Recognition of a UBX domain-containing protein by a nanobody

The target was a UBX domain-containing protein from a marine sediment metagenome, possibly a single domain of it. All structures and binding outcomes described here came from prediction rather than measurement.

Target sequence: MLKYSPKVYLVFKLPNGTTHSGFFRQNQRLGDIVTGLWPGGKTELDQENTIGGLGLKNDTVIAVKRKNRWLF

Starting nanobody: QVQLQESGGGLVQPGGSLRLSCTASESISSFNAMGWYRQISGKERELVARIYISSSDIDYSDSVKGRFTITRDNTKNTVYLQMNSLKRGDTAVYYCNAERDYGDNKLQIWGQGTQVTVSS

Modelled complex:
């Protein structure tokens, strides 16, 4: 069945200092996860790629940052 | 987004009591569960107490049953951990935790932790 994808445990550090963690399917797009946790959030990783495409392992910590400031 | 703010940690003698508080920045009625975990130095983070928000069912770890009590106040979006008869083995960083659904996943939300030290 193709409706299920293996999950990986990820830890997201948000700009307000809060940590969010959980199991995410490897076929999920990183950008969709990040935007859902913090609208407009940016990471150093390619947010167009999937969790599986990025090769992320269990307990990977992903820093989420606010958008760059306009002075920029 | 959701933020958890902990308070109430500190230094206490064996046999003493402390009350921890954790306030969520949003209504706790939307969470599956809230509770407390702790990390004893050199060990993995472990469950202490958890309350399931819809059912009000409560889980305690065996090591704290009869000594710790978890309660909540939905009007203040706060959960409490009353810790009585504290032992040196309870020394740890205590983390507030909330769980909610996020799509078909379960998302864990963690506070910054508050230190509890039981020492004479």
């Amino acid at each position: 069945m193709l409706k299920y994808s293996p999950k990986v445990y990820l830890v997201f550090k948000l700009p307000n200092g809060t940590t969010h963690s959980g199991f995410f399917r490897q076929n999920q797009r990183l950008g969709d996860i990040v935007t859902g946790l913090w609208p407009g959030g940016k990471t150093e990783l390619d947010q167009e790629n999937t969790i599986g495409g990025l090769g992320l392992k269990n307990d990977t910590v992903i820093a989420v940052k606010r958008k760059n400031r306009w002075l920029f | 987004q959701v933020q958890l703010q902990e308070s109430g940690g500190g230094l206490v003698q064996p046999g003493g009591s402390l009350r921890l508080s954790c306030t969520a920045s949003e209504s706790i009625s939307s969470f599956n569960a809230m509770g407390w975990y702790r990390q004893i130095s050199g060990k993995e983070r472990e469950l202490v107490a958890r309350i399931y928000i819809s059912s009000s069912d409560i889980d305690y770890s065996d090591s704290v049953k009869g000594r710790f009590t978890i309660t909540r106040d939905n009007t203040k979006n706060t959960v409490y951990l009353q810790m009585n008869s504290l032992k040196r083995g309870d020394t740890a960083v205590y983390y507030c935790n909330a769980e909610r659904d996020y799509g078909d996943n379960k998302l864990q939300i963690w506070g910054q932790g508050t230190q509890v030290t039981v020492s004479s």

Residues are numbered sequentially along each chain, without antibody conventions. The starting nanobody laid its CDR3 loop along a target strand, with binder Gln108 and framework Trp110 pairing backbone to backbone with target Ser21 and Thr19. Binder Tyr102, Leu107 and Ile109 covered a surface formed by target His20, Phe24 and helical Leu37. Nearby, binder Asp104 and Asn105 met target Arg25 and Lys7, while binder Gln1 rested on target Trp38 and Pro39. Each variant was compared with the parent sequence, the best design up to that point.

The first variant changed binder Tyr102 to Met and Gln108 to Ser. The tyrosine had packed against target Phe24 and Leu37, and the glutamine had paired with target Ser21. The variant scored below the parent and could not be placed reliably, so its contacts were unknown. Flexible methionine may have been a poor replacement for a flat ring.

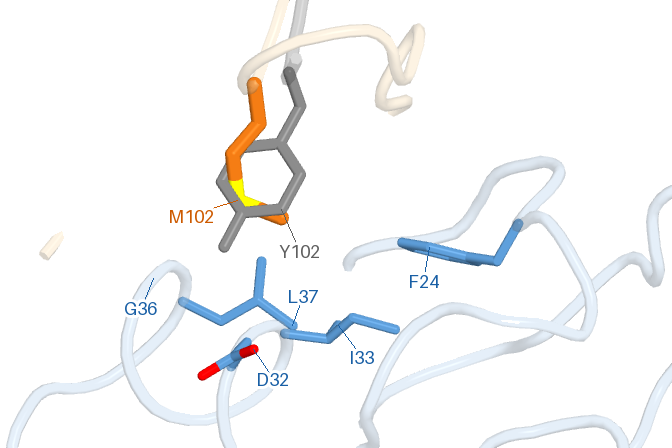
Binder Tyr102 to Met near target Phe24 and Leu37, with the old side chain gray, the new one orange and target residues blue. Each close-up shows one of several predicted models, with close polar atoms joined by dashes; the discussion ignores those that don't recur across predictions.

Binder Leu107, lying on target His20 and Leu37, was next changed to Ser, and Gln108, the partner of target Ser21, to Asn. The modelled interaction became much weaker, with no dependable pose. Serine would probably leave the surface under the leucine uncovered.

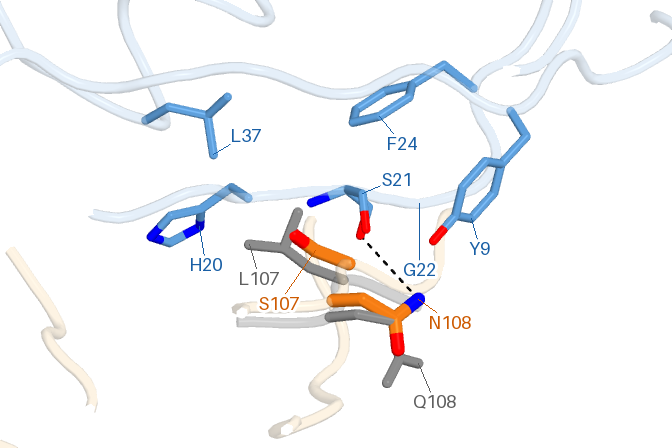
Binder Leu107 to Ser and Gln108 to Asn, with target His20, Ser21 and Leu37.

Binder Lys106 to Arg was combined with Leu107 to Phe. The lysine had only grazed target Ser21, Gly22 and Phe23, beside the leucine's seat on target His20 and Leu37. This pair was predicted to destabilize the complex greatly, and the pose was uncertain. Although charge and hydrophobicity were conserved, phenylalanine may have been too bulky.

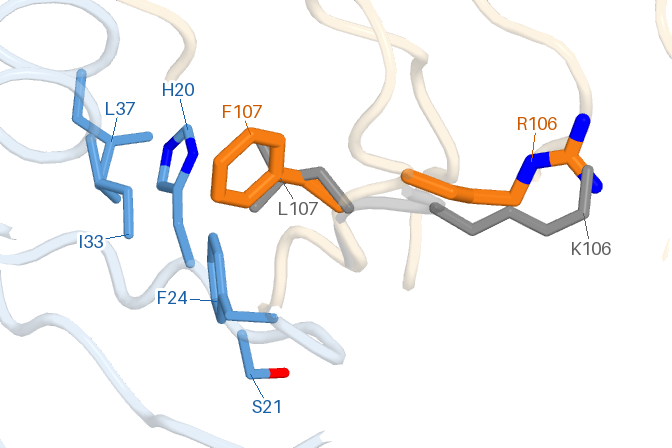
Binder Leu107 to Phe and Lys106 to Arg, with target His20, Phe24 and Leu37.

Another variant took binder Asn105, hydrogen-bonded to target Lys7, to Ile, and Ile109, packed on target His20, to Phe. It scored far below the parent and gave no trustworthy placement. Isoleucine has no side-chain hydrogen-bonding group, which may have cost the loop a polar anchor.

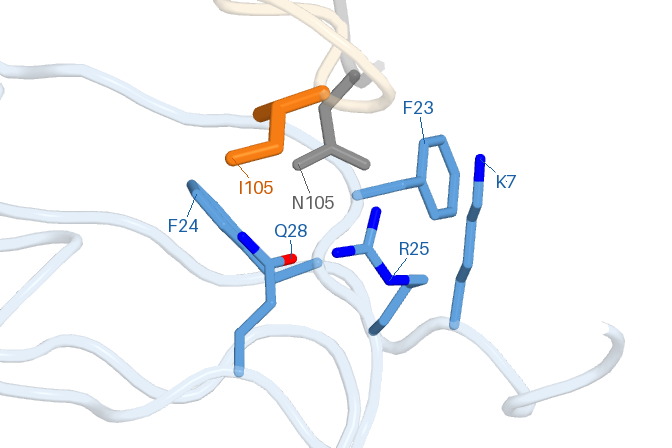
Binder Asn105 to Ile, with target Lys7, Phe23 and Gln28.

Binder Tyr102 to Val and Asn105 to Glu altered the contacts with target Phe24 and Leu37 and with target Lys7, respectively. Affinity was expected to fall sharply, and no clear binding mode emerged. Valine probably lacked the ring's reach, and any attraction between glutamate and lysine did not rescue the pair.

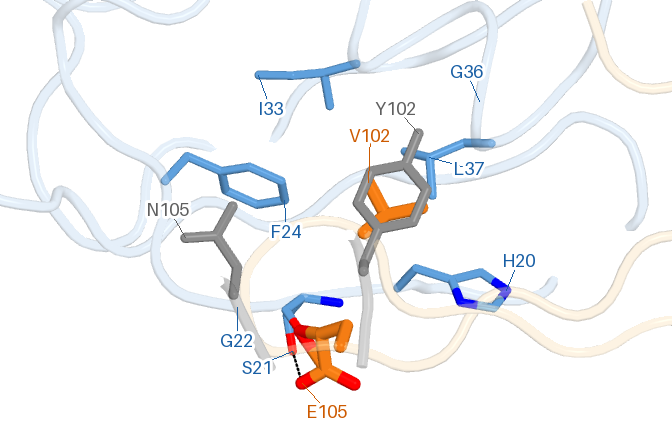
Binder Tyr102 to Val and Asn105 to Glu, with target Phe24, Ile33 and Leu37.

Binder Asp104, which formed a salt bridge with target Arg25, was changed to Leu, while Asn105, bonded to target Lys7, became Pro. A large destabilization was predicted, with the orientation unresolved. Neither new side chain could make those polar bonds, and proline might also have distorted the loop.

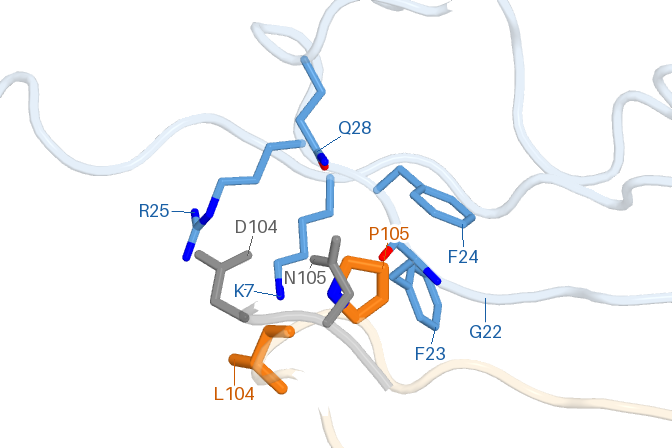
Binder Asp104 to Leu and Asn105 to Pro, overlaid on the parent pose near target Lys7 and Arg25.

The substitutions Asn105 to Asp and Leu107 to Tyr replaced the binder residues facing target Lys7 and target His20 and Leu37. The result scored far below the parent, without a credible pose. Like phenylalanine, tyrosine may have crowded the leucine's site, though the added charge could also have contributed.

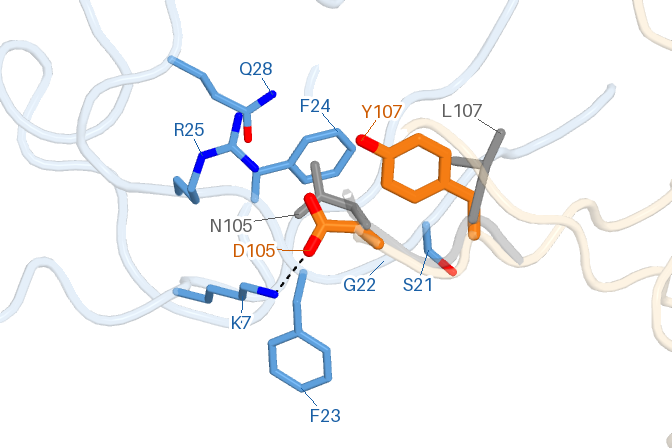
Binder Asn105 to Asp and Leu107 to Tyr, with target Lys7, Ser21 and Phe24.

Binder Asp104 to Asn and Ile109 to Asn put amides where there had been a salt bridge to target Arg25 and packing on target His20. The modelled interaction weakened greatly and its geometry was uncertain. Loss of the charge, of the nonpolar contact, or of both was a plausible cause.

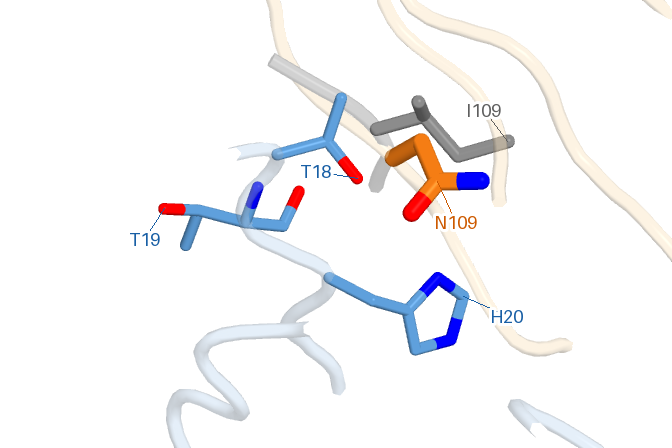
Binder Ile109 to Asn, with target Thr18, Thr19 and His20.

Binder Asp104 to Glu was then paired with Asn105 to His, at the contacts with target Arg25 and Lys7. These changes were expected to reduce affinity severely, and yielded no reliable complex. Since the negative charge remained, the greater size of either side chain may have been the difficulty.

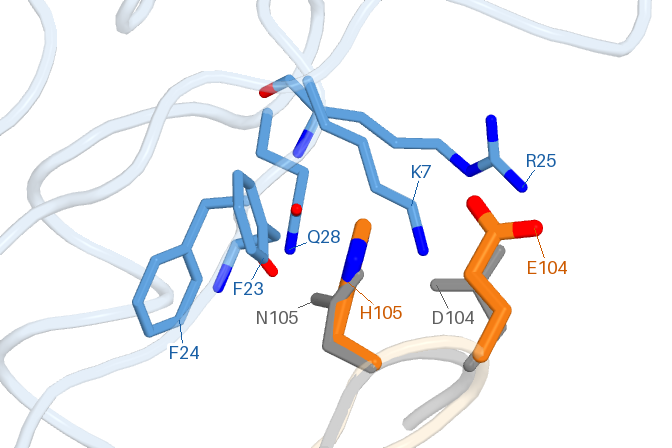
Binder Asn105 to His and Asp104 to Glu, overlaid on the parent pose near target Lys7, Arg25 and Gln28.

In the next variant, binder Asp104, the partner of target Arg25, became Ser, and Ile109, resting on target His20, became Lys. It scored far below the parent and could not be positioned with confidence. Removing an acid and adding a base probably suited this already basic face of the target poorly.

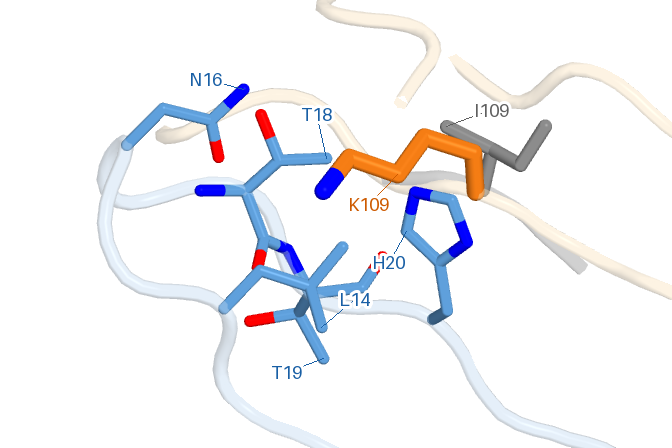
Binder Ile109 to Lys, overlaid on the parent pose near target Thr18 and His20.

Binder Lys106 to Leu and Gln108 to Leu changed a residue that skimmed target Ser21 to Phe23 and one that paired with target Ser21. The complex was predicted to be much less stable, with no settled pose. The parent's contacts did not explain this, since leucine can make the same backbone bonds.

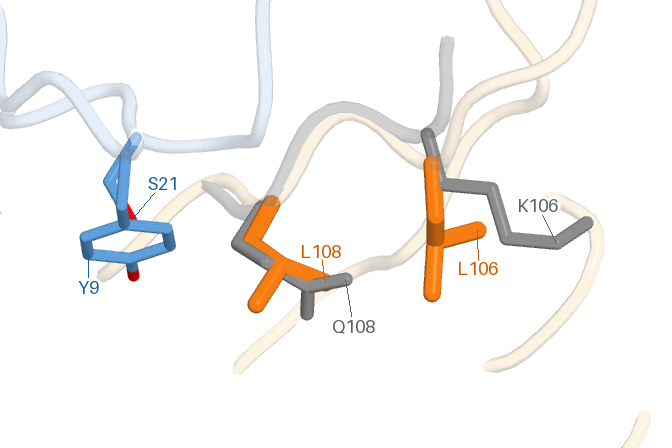
Binder Gln108 to Leu and Lys106 to Leu, overlaid on the parent pose near target Tyr9 and Ser21.

Binder Leu107 to His and Gln108 to His replaced the residue packed on target His20 and Leu37 and its neighbour, paired with target Ser21. The modelled interaction grew stronger, and this variant became the parent sequence. Binder His107 hydrogen-bonded to target His20 and the Phe23 backbone, and packed against target His20, Ser21, Gly22 and Phe24. Binder His108 kept the strand pairing, and Asp104 gained a salt bridge to target Lys7, although Ile109 lost contact with target His20. The added polar bonds may have helped, but neither histidine could be credited alone.

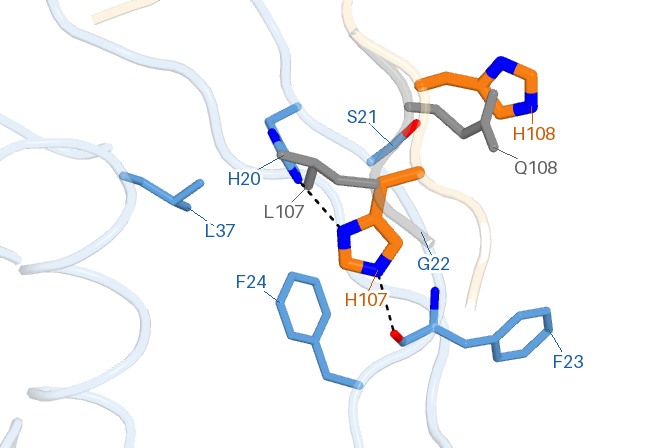
Binder Leu107 to His and Gln108 to His, with target His20, Ser21, Phe23 and Phe24.

On this parent, binder Tyr102, now packing only on target Phe24, was changed to Phe, and His107, bonded to target His20 and Phe23, was returned to Leu. The variant scored above its parent and replaced it, carrying Phe102 and His108 forward. Binder Phe102 contacted target Phe24, Ile33, Gly36 and Leu37, while Leu107 again covered target His20 and Leu37. Binder Ile109 regained target His20, and Asn105 gained packing on target Phe24, though the Asp104 salt bridge and Asn105 contacts with target Lys7 were lost. Without its hydroxyl, the ring may have settled better against the target helix, with the restored leucine completing a nonpolar cluster.

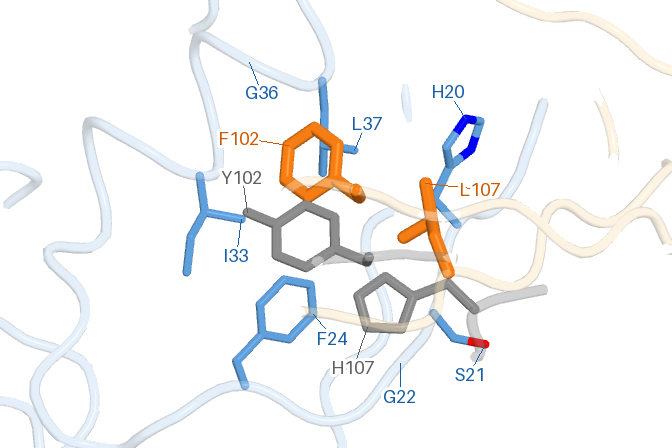
Binder His107 to Leu and Tyr102 to Phe, with target His20, Phe24, Ile33, Gly36 and Leu37.

Binder Phe102 to Met and Leu107 to Gly then altered both residues lying on target Leu37. Predicted affinity dropped steeply, and the pose became unreliable. Losing the ring and the entire leucine side chain presumably dismantled the cluster.

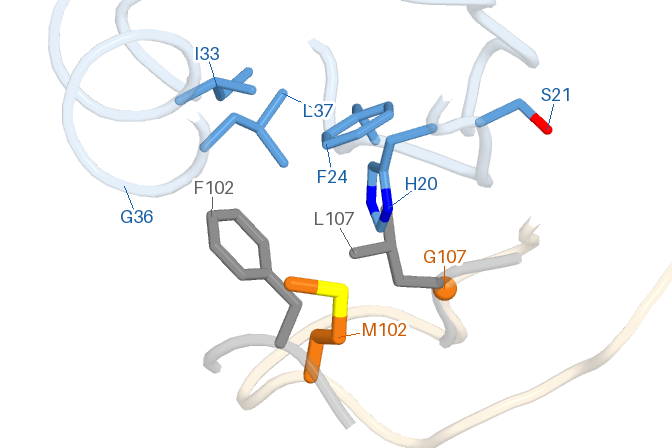
Binder Phe102 to Met and Leu107 to Gly, with target His20, Phe24 and Leu37.

The same binder positions, covering target His20, Phe24 and the helix, were also changed from Phe102 to Ser and Leu107 to His. This variant scored far below the parent, with no convincing placement. Histidine had been accommodated alongside Tyr102, so the missing aromatic ring was the likelier cause.

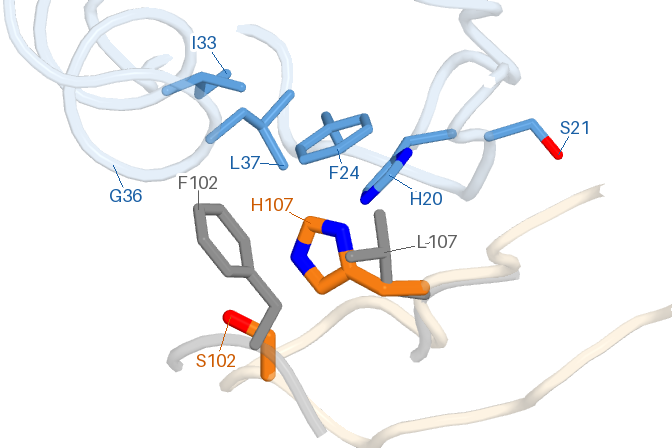
Binder Leu107 to His and Phe102 to Ser, overlaid on the parent pose near target His20, Phe24 and Leu37.

Binder Phe102 to Met was next combined with Asn105 to Leu. The ring had lain against the target helix, and in this parent the asparagine packed on target Phe24 and hydrogen-bonded to target Gln28 and the Phe23 backbone. The modelled interaction was far weaker and its arrangement doubtful. Leucine could not supply those side-chain bonds, which may have compounded the loss of the ring.

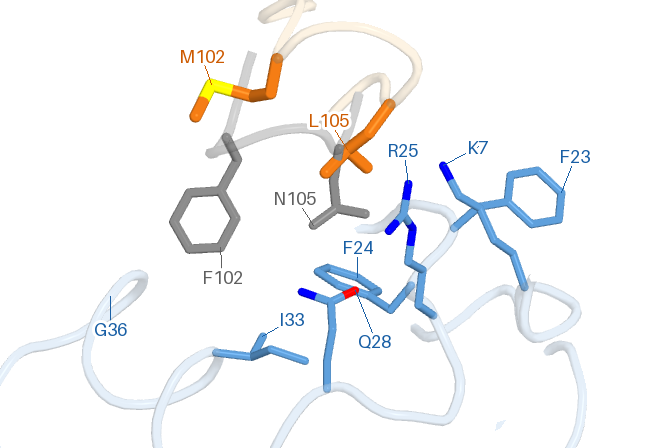
Binder Asn105 to Leu and Phe102 to Met, overlaid on the parent pose near target Phe23, Phe24, Gln28 and Ile33.

Binder Asn105, with those same contacts, was changed to Thr, and Lys106, at the fringe of target Ser21 to Phe23, to Leu. The pair was expected to enhance affinity greatly, and both substitutions entered the parent sequence. Binder Thr105 kept a hydrogen bond to the target Phe23 backbone and packed on target Gly22 and Phe24, while Asp104 gained a backbone hydrogen bond to target Lys7. Threonine's hydroxyl and methyl groups plausibly suited a tight site that was both polar and nonpolar. Binder Leu106 hardly met the target and had earlier accompanied a predicted loss, so its contribution was unclear.

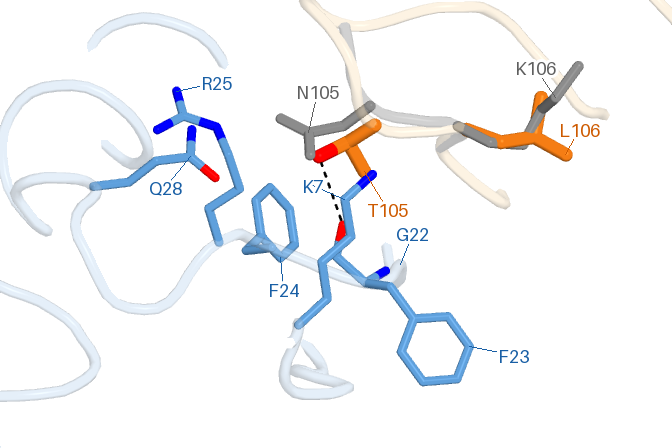
Binder Asn105 to Thr and Lys106 to Leu, with target Lys7, Gly22, Phe23 and Phe24.

Binder Thr105 to Ile and Leu106 to Ile replaced the residue bonded to the target Phe23 backbone and its neighbour, which brushed target Ser21 and Gly22. A large loss of stability was predicted, and no firm pose was obtained. Isoleucine keeps threonine's branching but has no hydroxyl, suggesting that the hydrogen bond mattered, though the second substitution could have shared in the loss.

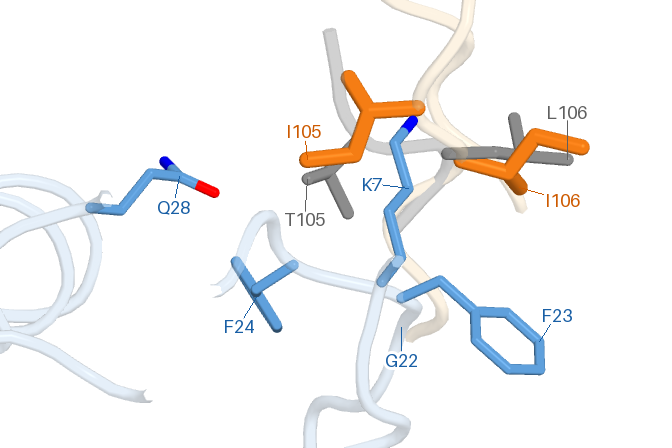
Binder Thr105 to Ile and Leu106 to Ile, overlaid on the parent pose near target Gly22, Phe23 and Phe24.

The best design overall carried Tyr102 to Phe, Asn105 to Thr, Lys106 to Leu and Gln108 to His. It scored far above the starting nanobody, and its interface was predicted with confidence.

Final nanobody: QVQLQESGGGLVQPGGSLRLSCTASESISSFNAMGWYRQISGKERELVARIYISSSDIDYSDSVKGRFTITRDNTKNTVYLQMNSLKRGDTAVYYCNAERDFGDTLLHIWGQGTQVTVSS

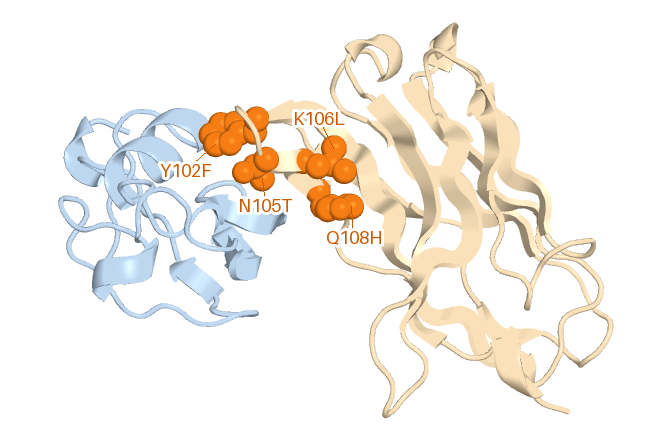
The final complex, with the target pale blue, the binder pale orange and side chains that differ from the start as orange spheres.

Against this target, the predictions favored a binder that paired with the strand at target Thr19 and Ser21, through Trp110 and His108, and covered the adjoining nonpolar surface. They favored an aromatic ring at binder position 102, with Phe reaching target Phe24, Ile33, Gly36 and Leu37, and medium-sized aliphatic residues, Leu107 and Ile109, on target His20. Histidine was also accommodated at 107. On the polar side, they favored Asp104 opposite target Arg25 and a small, neutral hydrogen-bonding residue at 105, with Thr meeting the target Phe23 backbone. Binder position 106 made little direct contact.

The predictions disfavored variants with no ring at binder position 102, with tiny residues or large aromatics at 107, or with purely nonpolar, acidic or bulky residues at 105. The same held for every replacement of Asp104 or Ile109 tried, and for Ser, Asn or Leu at 108. Because substitutions always came in pairs, each of these preferences remained an inference.